User: How does an antibody grip a surface where acidic side chains sit among tyrosines and small polar groups? That is the problem posed by this HMA domain-containing protein from Bacteroidota.

Target: MKILKFKTNIMCGSCVANVTPILNQMDVIESWTVDTLSPSKTLIVKAYDSIYSDDLITALKSVGYAADPIG

Starting antibody Fv: VH: EVQLVQSGAEVKKPGESLKISCKGSGYSLTKYWVGWVRQMPGKGLEWMGVIFISDSIIRYSPSFQGQVTISADKSISTAYLQWSSLKASDTAMYYCARQSRSDSSSNEPDGMDVWGKGTTVTVSS VL: QSVLTQPPSASGTPGQRVTISCSGSSSSNVVTYYYWYQQLPGTAPKLFIYRDNNRPSGVPDRFSGSKSGTSASLAISGLRSEDEADYYCAARDIVRNISVFGTGTKVTVL

Advisor: It must accommodate the charges while covering the nonpolar patches. Every structure and binding effect here is computed, not measured. With each chain numbered sequentially, the heavy chain starts over the target's Tyr48 to Tyr52 stretch, and the light chain over the helix running from target Asp54 to Ser62.

User: True or false: a heavy K31N, heavy S105R mutant binds about as well as the starting baseline?

Advisor: False; it is predicted to bind far worse. Heavy Lys31 in CDR-H1 forms a salt bridge with target Asp49, which neutral asparagine cannot replace. Heavy Arg105 finds no steady partner, and light Arg51 loses its bridge to target Asp54, although heavy Ser104 gains hydrogen bonds there. Lost charge pairing may explain the drop, but neither mutation is isolated.

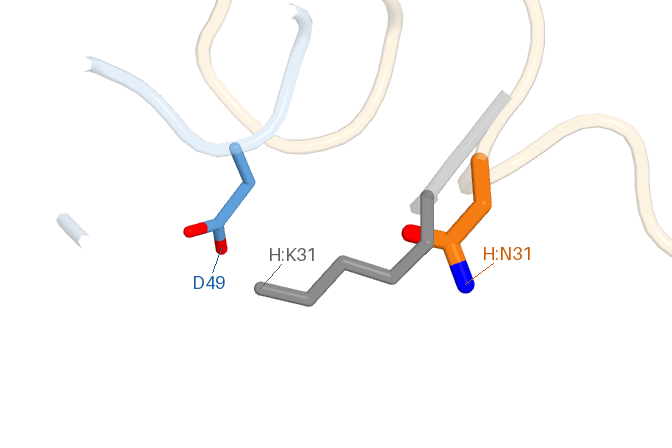
Heavy K31N beside target Asp49, with the old side chain gray, the new one orange and target residues blue. Each close-up shows one of several predicted models, with close polar atoms joined by dashes; the discussion ignores those that don't recur across predictions.

User: Does binding survive heavy F52Y intact?

Advisor: No, it weakens sharply in the prediction. Heavy Phe52 in CDR-H2 rests against target Asp49 and Ser50. Tyrosine adds only a hydroxyl, but the mutant has no reliable modelled placement, so contacts cannot explain the loss.

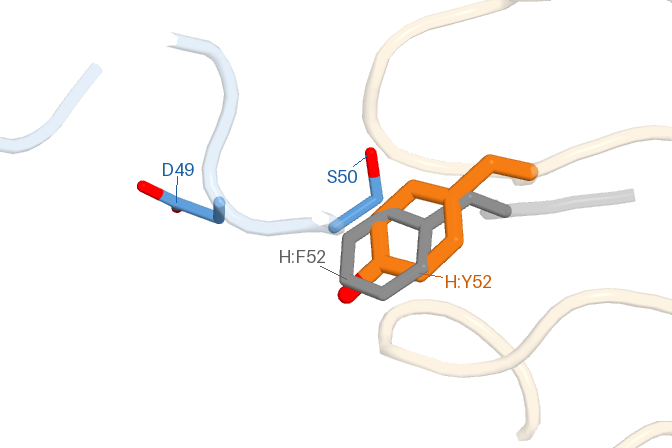
Heavy F52Y with target Asp49 and Ser50.

User: What happens if we go with light I94V?

Advisor: Predicted binding improves, making this the baseline. In CDR-L3, isoleucine touches target Asp55, Thr58 and Ala59. Valine keeps only the Asp55 contact, while light Val31 gains one with target Thr58. Perhaps the shorter side chain lets the neighboring loops settle against the helix.

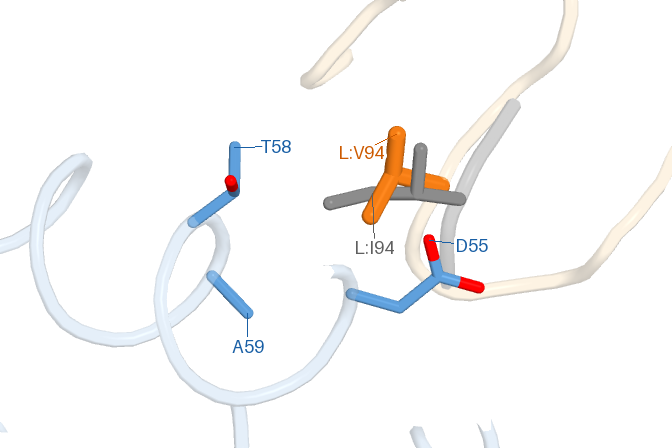
Light I94V with target Asp55, Thr58 and Ala59.

User: Is the heavy D103W mutant a weaker or stronger partner?

Advisor: Weaker, the prediction suggests. Heavy Asp103 in CDR-H3 only grazes target Lys2 and Tyr52. With tryptophan, its backbone hydrogen-bonds to target Ser53, but the ring finds no steady packing. Giving up a negative charge near that lysine may be the cost.

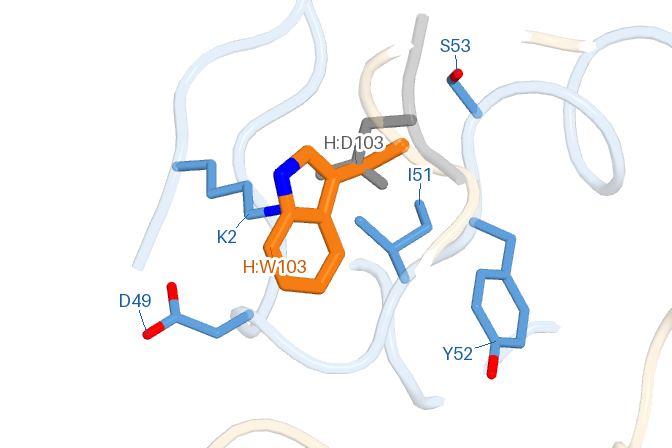
Heavy D103W near target Lys2, Tyr52 and Ser53.

User: Which way does heavy W33A with heavy F52Y shift affinity?

Advisor: Downward; predicted affinity drops steeply. Heavy Trp33 covers target Ser50 and hydrogen-bonds to its backbone, and alanine does neither. Heavy Tyr52 touches target Ser50 but leaves Asp49, which also loses heavy Lys31. New hydrogen bonds from CDR-H3 apparently cannot compensate, though this pair alone cannot apportion blame.

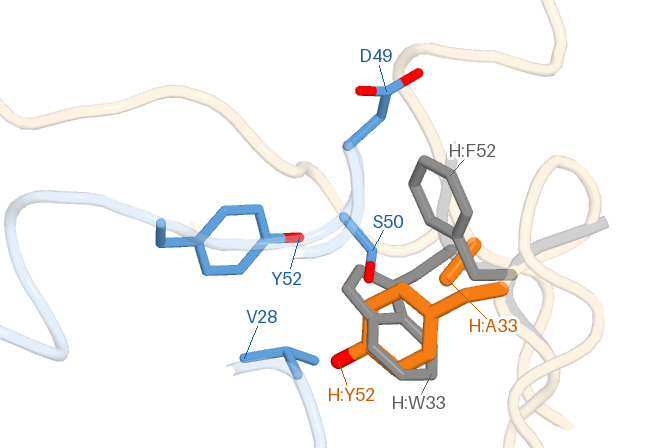
Heavy W33A and F52Y near target Asp49, Ser50 and Tyr52.

User: Say we put heavy F52Y alone into the current baseline. Gain, loss or no real change?

Advisor: No real change is predicted, so the baseline stays. Tyrosine lies against target Asp49 and Ser50 just as phenylalanine does. That implicates W33A, alone or in combination, in the preceding loss. Contacts do not explain why F52Y fares so differently with light Val94 present.

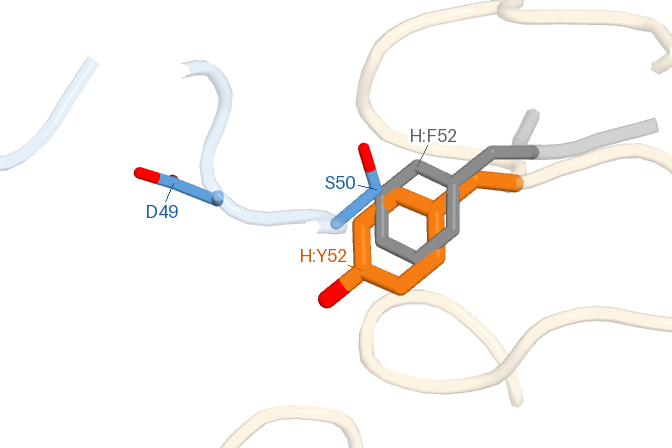
Heavy F52Y against target Asp49 and Ser50.

User: True or false: the heavy D110E, light R96H mutant and the baseline bind about equally?

Advisor: True, as modelled, and neither mutation is kept. Heavy Asp110 sits near the like-charged target Asp55; glutamate avoids that approach but only brushes target Tyr52. Light position 96 skims target Gln25 with either side chain, so little seems to be at stake.

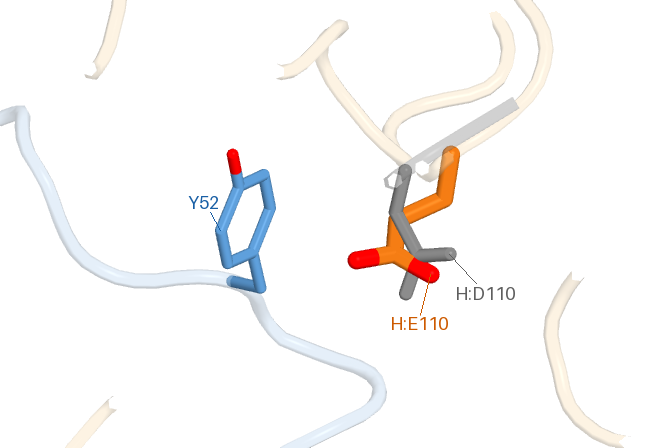
Heavy D110E near target Tyr52.

User: Does binding survive heavy F52N intact?

Advisor: No, a large loss is predicted. Asparagine still touches target Ser50 but gives up Asp49. Heavy Lys31 also loses its salt bridge, and heavy Ser102 leaves target Tyr52. Since tyrosine is tolerated in this baseline, an aromatic ring probably helps support the surrounding contacts.

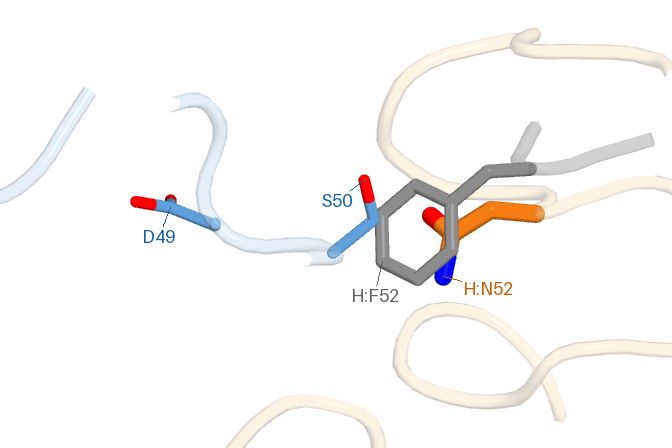
Heavy F52N with target Asp49 and Ser50.

User: What happens with heavy S102D and light N97H?

Advisor: Computed binding improves, and both join the baseline. Heavy Ser102 simply touches target Tyr52; aspartate keeps that contact and hydrogen-bonds to target Ser53 through its side chain and backbone. Light Asn97 has no steady partner, whereas histidine leans on target Tyr52, as light Arg92 now does too. Either the polar bonds or the fuller enclosure of that ring could be responsible.

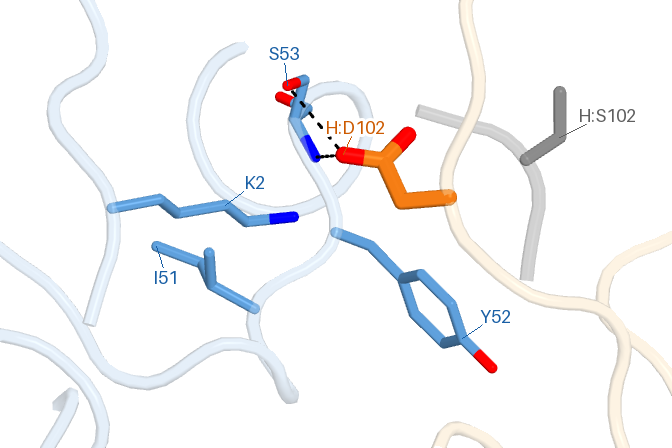
Heavy S102D near target Tyr52 and Ser53.

User: Do heavy R101D and heavy D102N together make a weaker or stronger partner?

Advisor: Much weaker, by prediction. Heavy position 101 hardly reaches target Tyr52 before or after its charge reverses. Heavy Asn102 stays on that tyrosine but loses target Ser53, and the bridge from heavy Lys31 to target Asp49 disappears. Rearranging these charges may unsettle CDR-H3, with either mutation contributing.

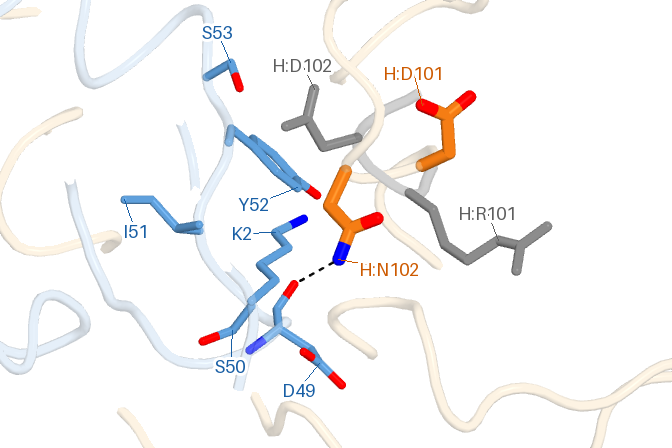
Heavy R101D and D102N near target Asp49, Tyr52 and Ser53.

User: Predict the direction in which heavy Q99I with light V31Y shifts affinity.

Advisor: Downward, and the expected drop is large. Heavy position 99 remains at the fringe of target Tyr52. In CDR-L1, light Val31 touches target Thr58 and Ser62; tyrosine trades Thr58 for Ile22. Light Val94 picks up target Thr58, but heavy Asp102 loses its packing and side-chain hydrogen bond with target Ser53. Added bulk or lost polarity could be at fault.

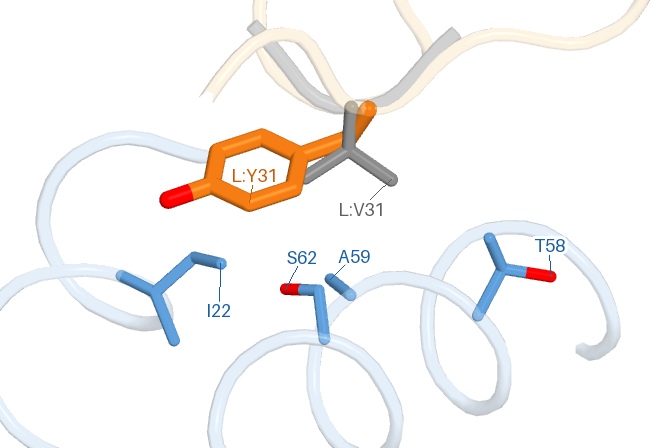
Light V31Y with target Ile22, Thr58 and Ser62.

User: Say we engineer in heavy R101G. Gain, loss or no real change?

Advisor: A large predicted loss. Arginine, like glycine, scarcely touches target Tyr52, yet the antibody shifts without it. Heavy Asp102 slips from target Ser53 toward the like-charged Asp54, and light Val31 leaves target Thr58. As the mutant carrying R101D also suffers, arginine may hold the loop's shape or offset nearby negative charge.

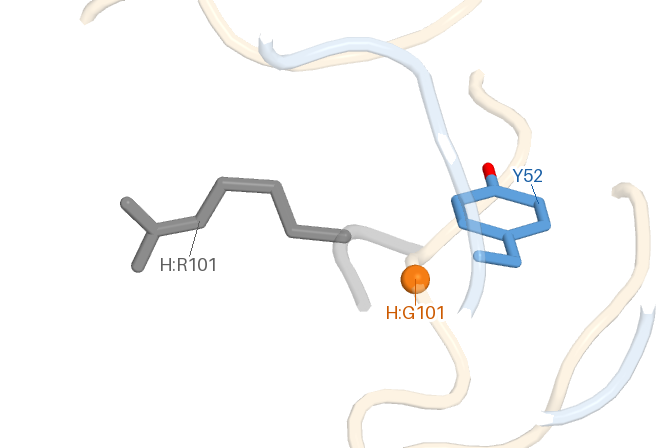
Heavy R101G near target Tyr52.

User: True or false: the heavy D55W mutant and the baseline bind about equally?

Advisor: False; its predicted binding is far worse. Despite the like charge of target Asp49, heavy Asp55 in CDR-H2 hydrogen-bonds to the backbone of target Asp49 and Ser50 and to the Ser50 side chain, while touching Tyr48. Bulky tryptophan presumably cannot reproduce that network, though the mutant has no trustworthy placement to inspect.

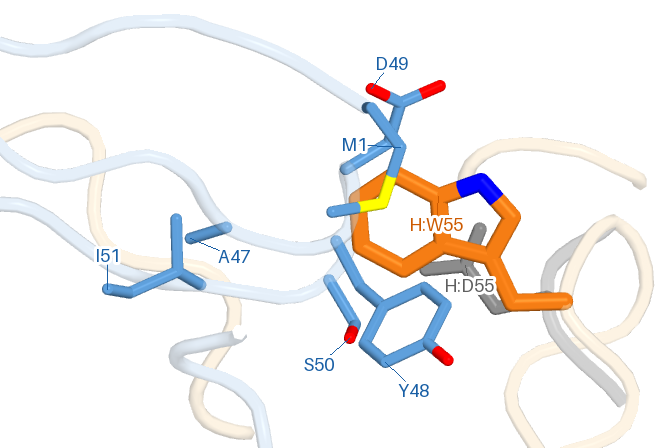
Heavy D55W laid onto the earlier design's pose, near target Tyr48, Asp49 and Ser50.

User: Does binding survive heavy Q99E with light Y34I intact?

Advisor: Yes, it is predicted to improve, and both are carried forward. Heavy Gln99 only skirts target Tyr52, whereas glutamate hydrogen-bonds to it, a natural pairing of carboxylate and hydroxyl. Heavy Asp103 gains a salt bridge with target Lys2, while heavy Asp102 gives up its Tyr52 contact and Ser53 hydrogen bonds, so those seem dispensable. Light position 34 makes no steady target contact either way, but an indirect contribution remains possible.

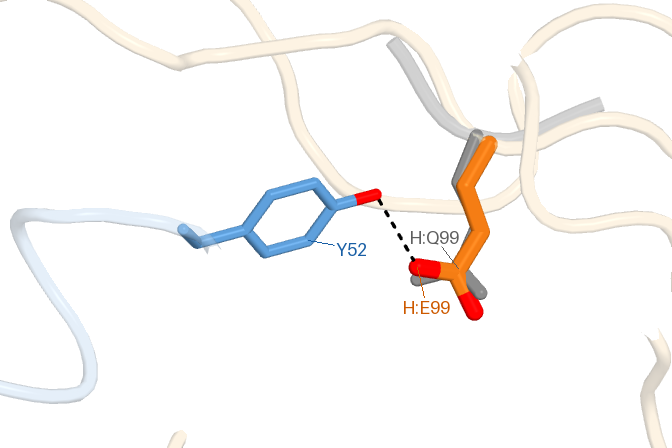
Heavy Q99E with target Tyr52.

User: What happens with light V31A and light R92Y?

Advisor: Predicted binding gets much weaker. Light Val31 touches target Ser62, while light Arg92 lies against target Tyr52 and forms a salt bridge with target Asp55. Alanine offers less surface and tyrosine no positive charge. Either could matter, but the mutant's placement is too uncertain to say.

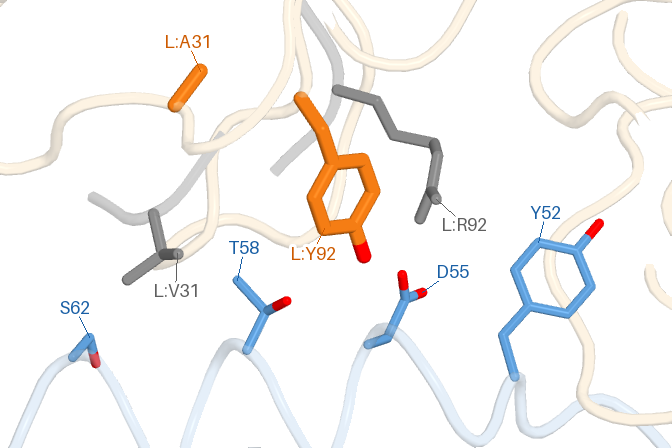
Light V31A and R92Y laid onto the earlier design's pose, near target Tyr52, Asp55 and Ser62.

User: Which design is best overall?

Advisor: The one carrying heavy Q99E and S102D with light Y34I, I94V and N97H. It has a confidently modelled interface and is predicted to bind far better than the start.

Its sequence: VH: EVQLVQSGAEVKKPGESLKISCKGSGYSLTKYWVGWVRQMPGKGLEWMGVIFISDSIIRYSPSFQGQVTISADKSISTAYLQWSSLKASDTAMYYCARESRDDSSSNEPDGMDVWGKGTTVTVSS VL: QSVLTQPPSASGTPGQRVTISCSGSSSSNVVTYIYWYQQLPGTAPKLFIYRDNNRPSGVPDRFSGSKSGTSASLAISGLRSEDEADYYCAARDVVRHISVFGTGTKVTVL

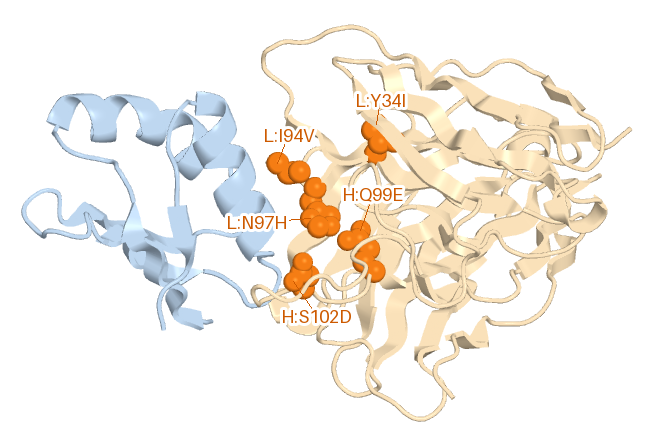
The whole final complex, with the target pale blue, the binder pale orange and side chains that differ from the start as orange spheres.

User: What does this target want from a binder?

Advisor: Around target Asp49 and Ser50, the predictions favor aromatic rings at heavy 33 and 52, a compact hydrogen-bond acceptor at heavy 55, and a positive charge at heavy 31. Target Tyr52 is best served by enclosure, with heavy Trp33, light Arg92 and light His97 around it and heavy Glu99 hydrogen-bonding to it. Complementary charges complete the site: heavy Arg59 for target Asp27, light Arg92 for target Asp55, and heavy Asp103 for target Lys2. Along the helices, the favored design has modest valines at light 31, 94 and 95, though only 94 is tested alone.

The predictions argue against tryptophan at heavy 55 or 103, against losing the ring at heavy 52, and against removing heavy Arg101, however little of the target it touches.